Side-chain replacements in a minibinder against a Bacillaceae SHSP domain-containing protein

The starting design was a helical minibinder of 65 residues that laid its second helix across strands and loops of the target, an SHSP domain-containing protein from Bacillaceae. Every structure and binding effect described here was predicted by computation, and none was measured.

Target sequence: MNDDNWLSLMDEWLKNHFLDPLTSVLDETEFRIDVYETDKEFIVEALLTNCQKSSIYLSVNKNVLTIKAMIHDSNLFEEKQRSIEFPVSIDQNPIHAVFANEILEIFIQKEQQQNKKLTSIIDIQFL

Starting binder sequence: QSLREQIDETRAEMAELEAQMEALAGLGMNEYVDQHRPINKQYLQRNGQLERLLPEYRRERAAQQ

Computed backbone of the complex, before any changes:
Amino acid sequence: MNDDNWLSLMDEWLKNHFLDPLTSVLDETEFRIDVYETDKEFIVEALLTNCQKSSIYLSVNKNVLTIKAMIHDSNLFEEKQRSIEFPVSIDQNPIHAVFANEILEIFIQKEQQQNKKLTSIIDIQFL
Amino acid sequence: QSLREQIDETRAEMAELEAQMEALAGLGMNEYVDQHRPINKQYLQRNGQLERLLPEYRRERAAQQ
């Protein structure tokens, strides 16, 4: 698949993410996420207020990034989940994740690495 | 400071941060992200503070009725 098709898919994906009313509902029922794009990376930021840090689970399967966490809601911990579908596969892209001040930041490099990863689970640096 | 006052102050701070982020329209892609992300992180921290304060305030109001 050539670069022109990839860029066109990314433009459409950004429009769909920005204008999708389901995103606003999920921000309220699950947790808020924000997505940024630069020339070199995507950055996903999730607000995980009152989460159990040991429960944060981050994985990639092809084009889907999944974030799970146990979040304290009044009286109980409940599992909350968000998935972000990218227009292309990201399982060969370098991904780094940092959790600090109740915000999970996920950095996805657009340039794929020559050395392939074998695991779908992404380690999180806790600060 | 009362829960109501903390909530009002937090909402005012979030509105100011929102205005700062709106003022970034027109920047190039990388410059926008570099300037927007730090402000948005402050906004998210305040939003998390509201998520902690609002349930306490609602319980306080319910107990008064």
């Amino acid at each position: 698949m050539n670069d022109d098709n990839w860029l066109s898919l990314m433009d459409e994906w950004l429009k769909n993410h920005f204008l999708d009313p389901l995103t606003s509902v999920l921000d309220e029922t699950e947790f808020r996420i924000d997505v940024y794009e630069t020339d070199k990376e995507f950055i996903v930021e999730a607000l995980l207020t009152n989460c159990q840090k040991s429960s944060i689970y981050l994985s990639v399967n092809k084009n889907v990034l999944t974030i799970k966490a146990m979040i304290h809601d009044s009286n109980l911990f409940e599992e909350k989940q968000r998935s972000i579908e990218f227009p292309v596969s990201i399982d060969q892209n370098p991904i780094h994740a940092v959790f600090a001040n109740e915000i999970l930041e996920i950095f996805i490099q657009k340039e794929q690495q020559q050395n392939k990863k074998l695991t779908s689970i992404i380690d999180i640096q806790f600060l | 400071q009362s829960l109501r006052e903390q909530i009002d102050e937090t909402r005012a701070e979030m509105a100011e941060l929102e205005a700062q982020m709106e003022a970034l329209a027109g920047l190039g892609m990388n410059e926008y992200v570099d300037q927007h992300r730090p402000i948005n992180k402050q906004y998210l921290q305040r939003n998390g503070q509201l998520e902690r304060l609002l349930p306490e305030y609602r319980r306080e109001r319910a107990a008064q009725q």

At one end of the interface, binder Met29 and Asn30 met the target loop around Asp39. In the middle, binder Val33, His36, Arg37 and Asn40 surrounded target Tyr36, while binder Arg37 and Lys41 faced an acidic patch formed by target Glu45 and Glu105. Farther along, binder Leu44 rested against target Arg32, Leu47 and Ile103, and binder Glu51 and Arg52 reached target Thr49 and Glu102, respectively. Each variant was built from and compared with the best design so far, termed the reference.

(1) With V33L, computed binding went down sharply. Binder Val33 had rested against target Tyr36 and Thr38, whereas the leucine variant could not be placed reliably on the target. Both side chains are hydrophobic, so the longer reach and different branching of leucine probably fitted this site poorly.

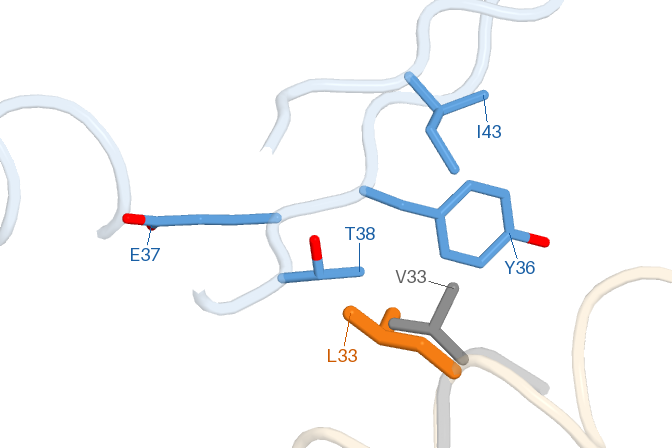
V33L is overlaid on the reference pose, with the old side chain in gray, the new one in orange and target Tyr36, Glu37, Thr38 and Ile43 in blue. In every panel, a dashed line is a polar contact in that particular model; a bond that most other predictions lack is treated as absent in the text.

(2) The double replacement M29V/L44V was strongly disfavored by the calculation. Binder Met29 had lain along target Glu37, Thr38 and Asp39, and binder Leu44 against target Arg32, Leu47 and Ile103. No dependable binding arrangement emerged for the variant. Valine may have been too short at either site, but the two effects could not be separated.

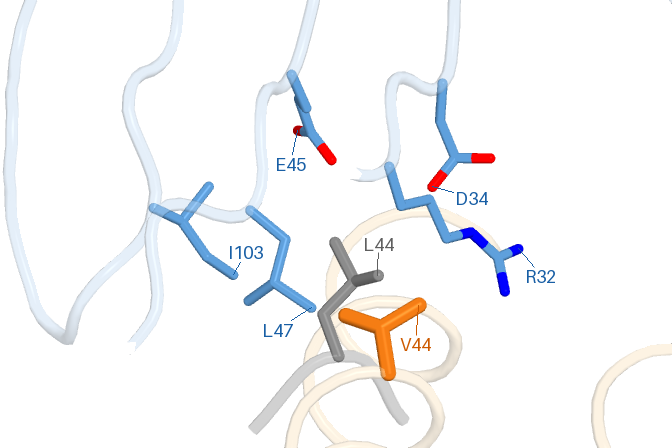
L44V is shown with target Arg32, Asp34, Glu45, Leu47 and Ile103.

(3) Y32F/R61I was predicted to be beneficial, and the variant became the reference. It removed a hydroxyl group and a positive charge from the second helix. Neither position touched the target consistently before or after, so the contacts did not explain the gain, and neither replacement could be credited alone.

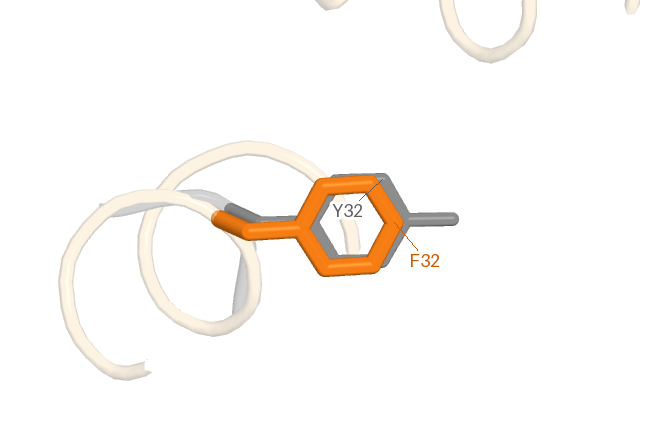
Y32F is shown with no target residue near enough to be drawn.

(4) Predicted affinity fell with M29S. Where the binder's methionine had extended over target Glu37, Thr38 and Asp39, serine only grazed Asp39. The small polar side chain apparently lacked the length to cover this stretch, where a strand runs into a loop.

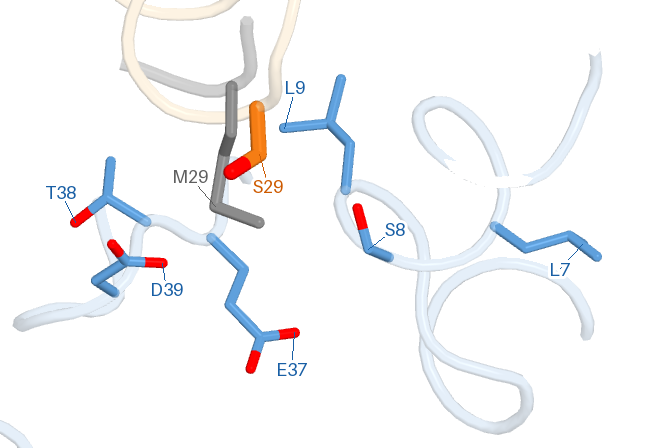
M29S is shown with target Leu7, Ser8, Leu9, Glu37, Thr38 and Asp39.

(5) V33Q made the modelled interaction much weaker. The binder's valine had sat against target Tyr36 and Thr38, and with glutamine the binder's position became uncertain. Since polar glutamine and nonpolar leucine fared alike, size and shape seemed a likelier cause than polarity alone.

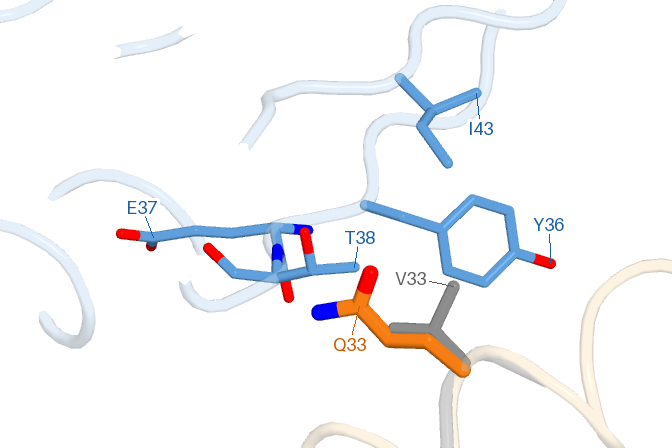
V33Q is overlaid on the reference pose beside target Tyr36, Glu37, Thr38 and Ile43.

(6) The calculation disfavored Y43I. Binder Tyr43 had leaned on target Arg32, but isoleucine found no lasting partner, and binder Asn47 also lost its contact with target Leu47. An aromatic ring offers arginine a broad, flat surface that a shorter, branched side chain probably could not supply.

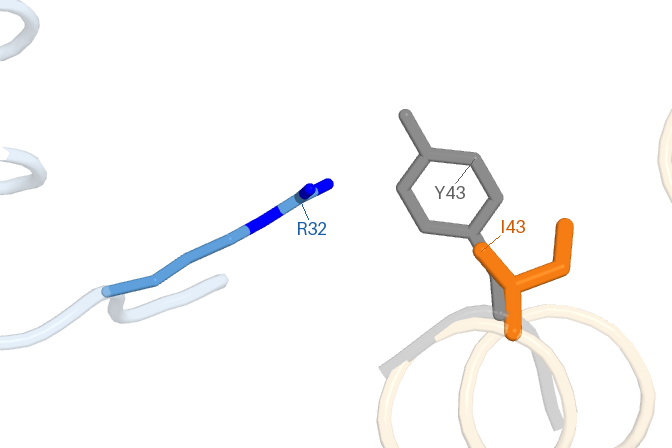
Y43I is shown with target Arg32.

(7) N30R was predicted to be strongly deleterious. Binder Asn30 had nestled against target Asp39, hydrogen bonding to both its backbone and its side chain. Arginine exchanged these contacts for a salt bridge to the same residue. A close polar fit to the loop thus appeared to matter more than complementary charge.

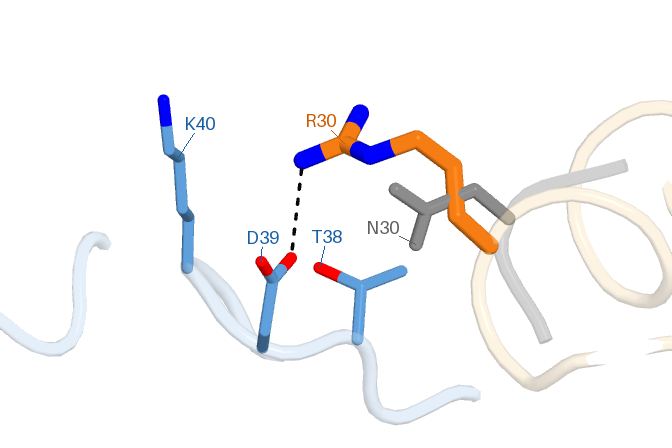
N30R is shown with target Thr38, Asp39 and Lys40.

(8) K41R left computed binding about the same, and the reference was retained. Like the binder's lysine, arginine touched target Ile103 and formed a salt bridge with target Glu105, although binder positions 37 and 41 both stopped packing against target Glu45. Preserving the charge pair was probably sufficient.

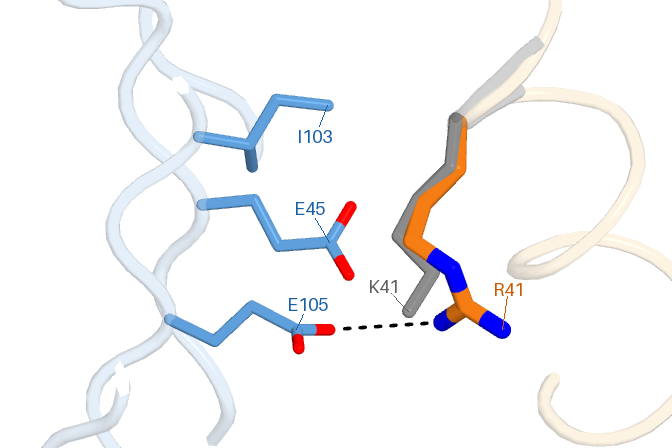
K41R is shown with target Glu45, Ile103 and Glu105.

(9) With V33I, predicted affinity fell. Isoleucine kept the contacts with target Tyr36 and Thr38, and binder Met29 and Phe32 newly reached target Leu9 and Trp6, respectively. However, Met29 left target Glu37 and Thr38, and binder Asn30 lost its hydrogen bond to the backbone of target Asp39. Even one extra carbon seemed to unsettle the neighboring contacts, consistent with a tight space at position 33.

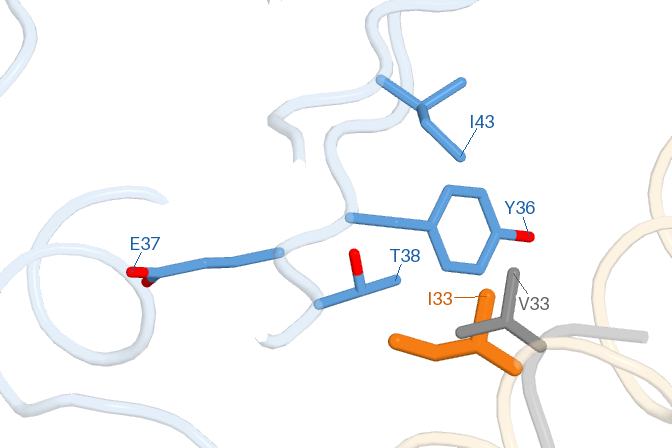
V33I is shown with target Tyr36, Glu37, Thr38 and Ile43.

(10) M29R was predicted to be neutral and was not carried forward. Arginine preserved methionine's packing against target Glu37 and Thr38 and formed salt bridges with target Asp11, Glu37 and Asp39. It also approached the like charge of target Lys110, which may have offset any gain. Taken with the serine variant, this suggested that position 29 chiefly needed length.

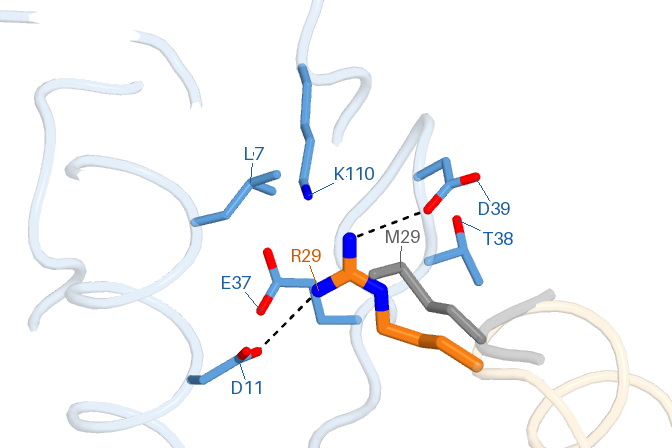
M29R is shown with target Leu7, Asp11, Glu37, Thr38, Asp39 and Lys110.

(11) Computed binding went down steeply with Q45E. Binder Gln45 had only brushed target Asn101 and Ile103, yet the glutamate variant had no well-defined placement. Such light contacts did not account for the loss. One possibility was repulsion between the new negative charge and a target surface bearing Glu102 and Glu105.

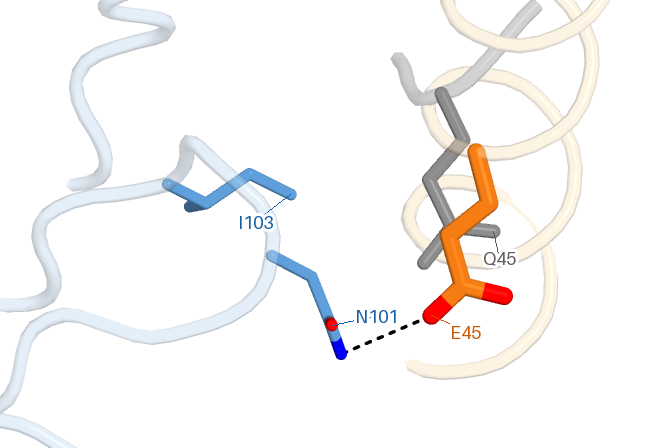
Q45E is shown with target Asn101 and Ile103.

(12) The modelled interaction got stronger with E51Q, which joined Y32F/R61I in the reference. The binder's glutamate had both touched and hydrogen bonded to target Thr49, whereas glutamine kept only the packing. No new contact explained the gain, though removing a negative charge near an acidic target may have helped.

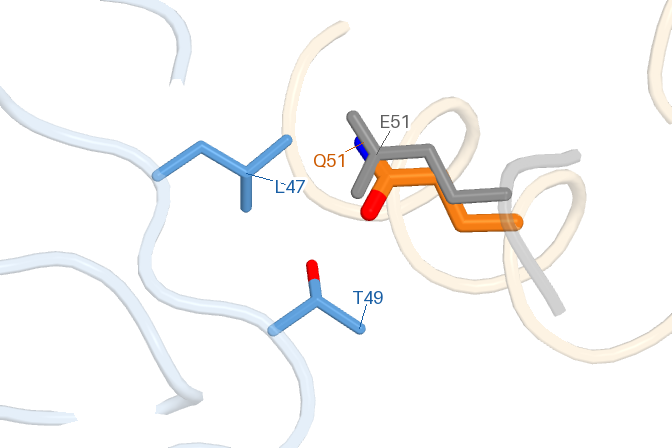
E51Q is shown with target Leu47 and Thr49.

(13) For N40V/L44Y, predicted affinity fell markedly. Binder Asn40 had hydrogen bonded to target Asp34 and Tyr36, and binder Leu44 had fitted among target Arg32, Leu47 and Ile103. The variant yielded no trustworthy model of the complex. Valine's side chain cannot form those hydrogen bonds, and tyrosine may have been too bulky, but their shares in the loss remained unknown.

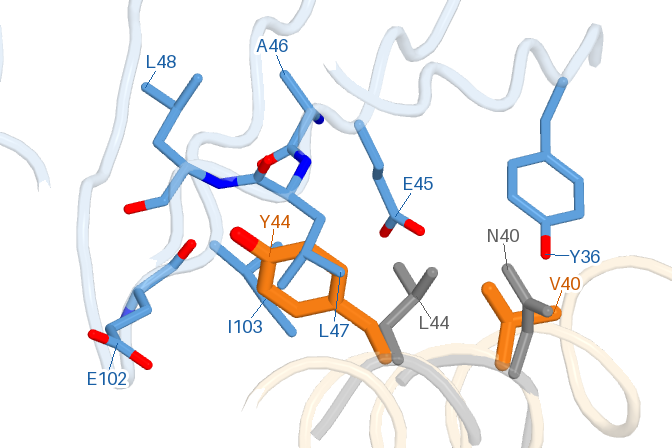
N40V/L44Y is overlaid on the reference pose near target residues including Tyr36, Glu45, Leu47 and Ile103.

(14) L44S was disfavored by the calculation. Leucine's firm contacts with target Arg32, Leu47 and Ile103 gave way to glancing ones with those residues and target Asp34. Binder Asn40 gained a hydrogen bond to target Arg32, but this apparently did not make up for the lost nonpolar surface.

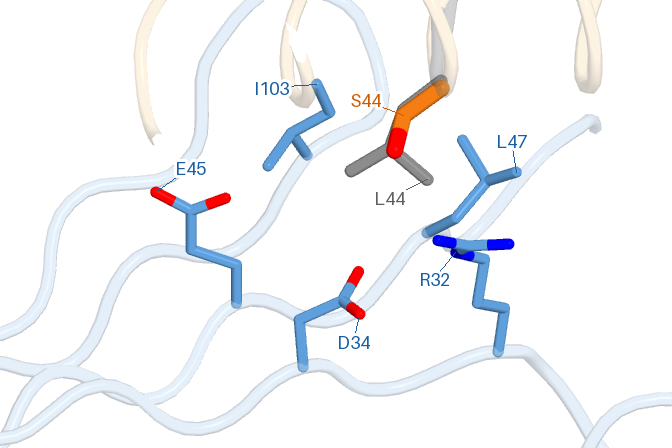
L44S is shown with target Arg32, Asp34, Glu45, Leu47 and Ile103.

(15) Predicted affinity rose with N47L, and this variant became the reference. The binder's asparagine had touched target Leu47, and leucine also reached target Phe18, plausibly suiting these hydrophobic partners better. The binder shifted on the target, so that Arg4 and Ile7 of its first helix met target Trp6, and Arg4 formed a salt bridge with target Asp3. Meanwhile, binder Tyr43 left target Arg32, and binder Leu44 left target Leu47. The gain may therefore have reflected the whole rearrangement.

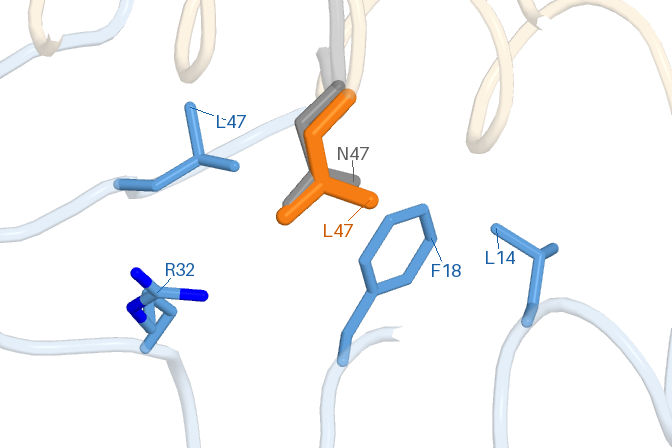
N47L is shown with target Leu14, Phe18, Arg32 and Leu47, with the earlier binder overlaid on the variant's pose.

(16) R4F made little difference to the modelled interaction and was not kept. Phenylalanine maintained the contact of binder Arg4 with target Trp6 but gave up the salt bridge to target Asp3. Either that bridge contributed little or aromatic packing made up for it.

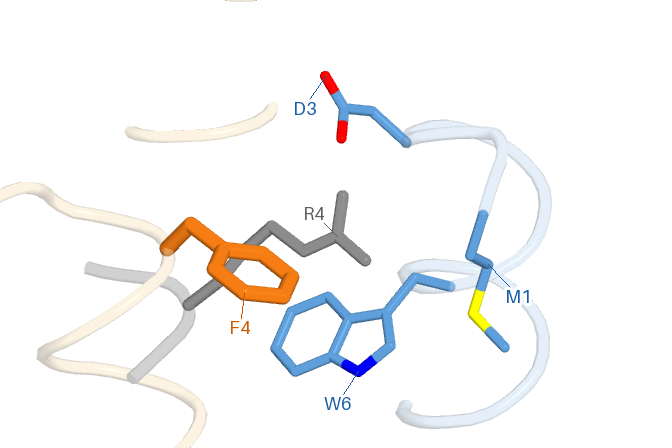
R4F is shown with target Met1, Asp3 and Trp6.

(17) H36N/N40Y was predicted to be highly deleterious. Binder His36 had packed against and hydrogen bonded to target Tyr36, which asparagine scarcely reached. The new binder Tyr40 lay against target Asp34 and hydrogen bonded to it and target Arg32, but lacked the bond that Asn40 had made to Tyr36. Binder Gln45 and Arg52 gained contacts with target Asn101 and Asn50, respectively. A looser hold on target Tyr36 was a plausible cause of the loss, although neither replacement was tested alone.

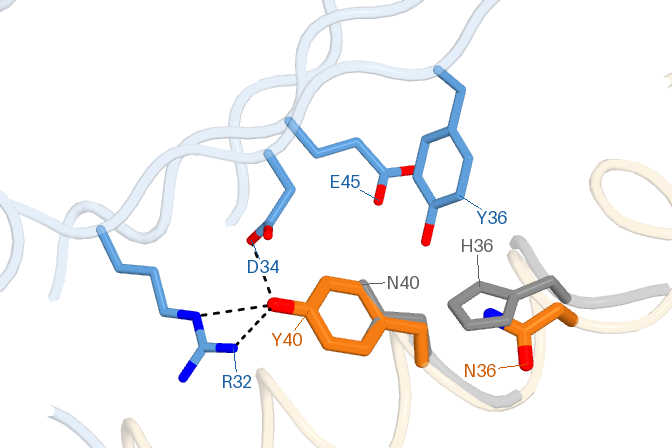
H36N/N40Y is shown with target Arg32, Asp34, Tyr36 and Glu45.

(18) With L50I, computed binding was essentially unchanged, and the reference stood. Isoleucine kept the contact of binder Leu50 with target Trp13 and added target Leu14. Binder Arg4 also gained a hydrogen bond to the backbone of target Met1, and binder Gln51 touched target Phe18. These additions brought no clear predicted benefit, suggesting that either hydrophobic side chain served at this site.

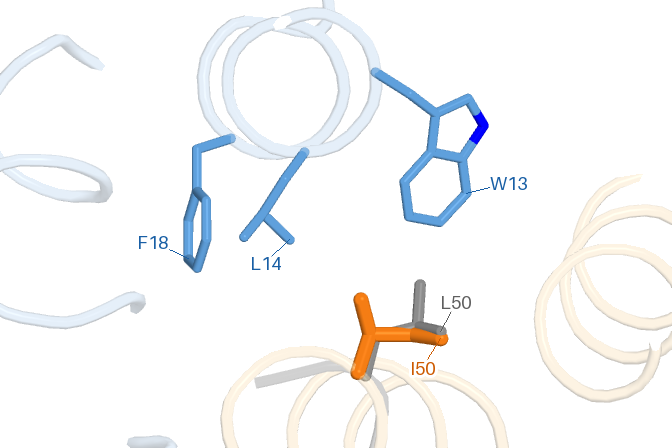
L50I is shown with target Trp13, Leu14 and Phe18.

The best design overall was variant 15, which carried Y32F/N47L/E51Q/R61I and was favored by the calculation far above the starting design.

Final binder sequence: QSLREQIDETRAEMAELEAQMEALAGLGMNEFVDQHRPINKQYLQRLGQLQRLLPEYRREIAAQQ

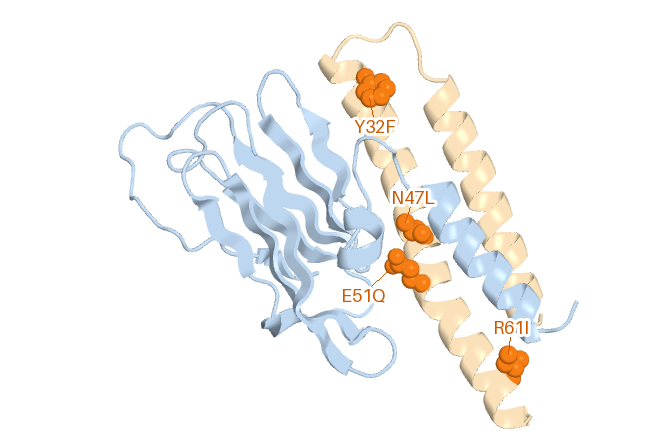
The whole final complex is shown with the target in pale blue, the binder in pale orange and the side chains that differ from the start as orange spheres.

Its confidently predicted interface retained most of the original contacts and extended onto the target's helical N-terminal region. From the binder's first helix, Arg4, Ile7, Arg11, Met14 and Glu18 lined the target from Asp3 to Phe18. From its second, Tyr43, Leu47, Leu50, Leu54, Tyr57, Arg58 and Ile61 covered the same region, including target Trp6, Leu7, Met10, Trp13, Leu14 and Phe18. Many of these binder positions were never varied, so their individual importance remained unknown.

Taken together, the predictions favored a binder that fitted closely around target Tyr36 and Asp39, with a compact valine at binder position 33, a hydrogen-bonding asparagine at 30 and a long side chain at 29. Binder His36 and Asn40 also appeared important, although they were changed only in double replacements. Elsewhere on the binder, the favored pattern was positive charge at 37 (never varied) and 41 facing the target's glutamates, tyrosine at 43, hydrophobic leucines at 44 and 47, and neutral glutamine rather than glutamate at 45 and 51. Positions 4 and 50 tolerated the nonpolar alternatives tried. The predictions argued against enlarging residue 33, shortening residues 29, 43 or 44, adding negative charge near the acidic surface, or trading the hydrogen bonds of binder Asn30 for a salt bridge.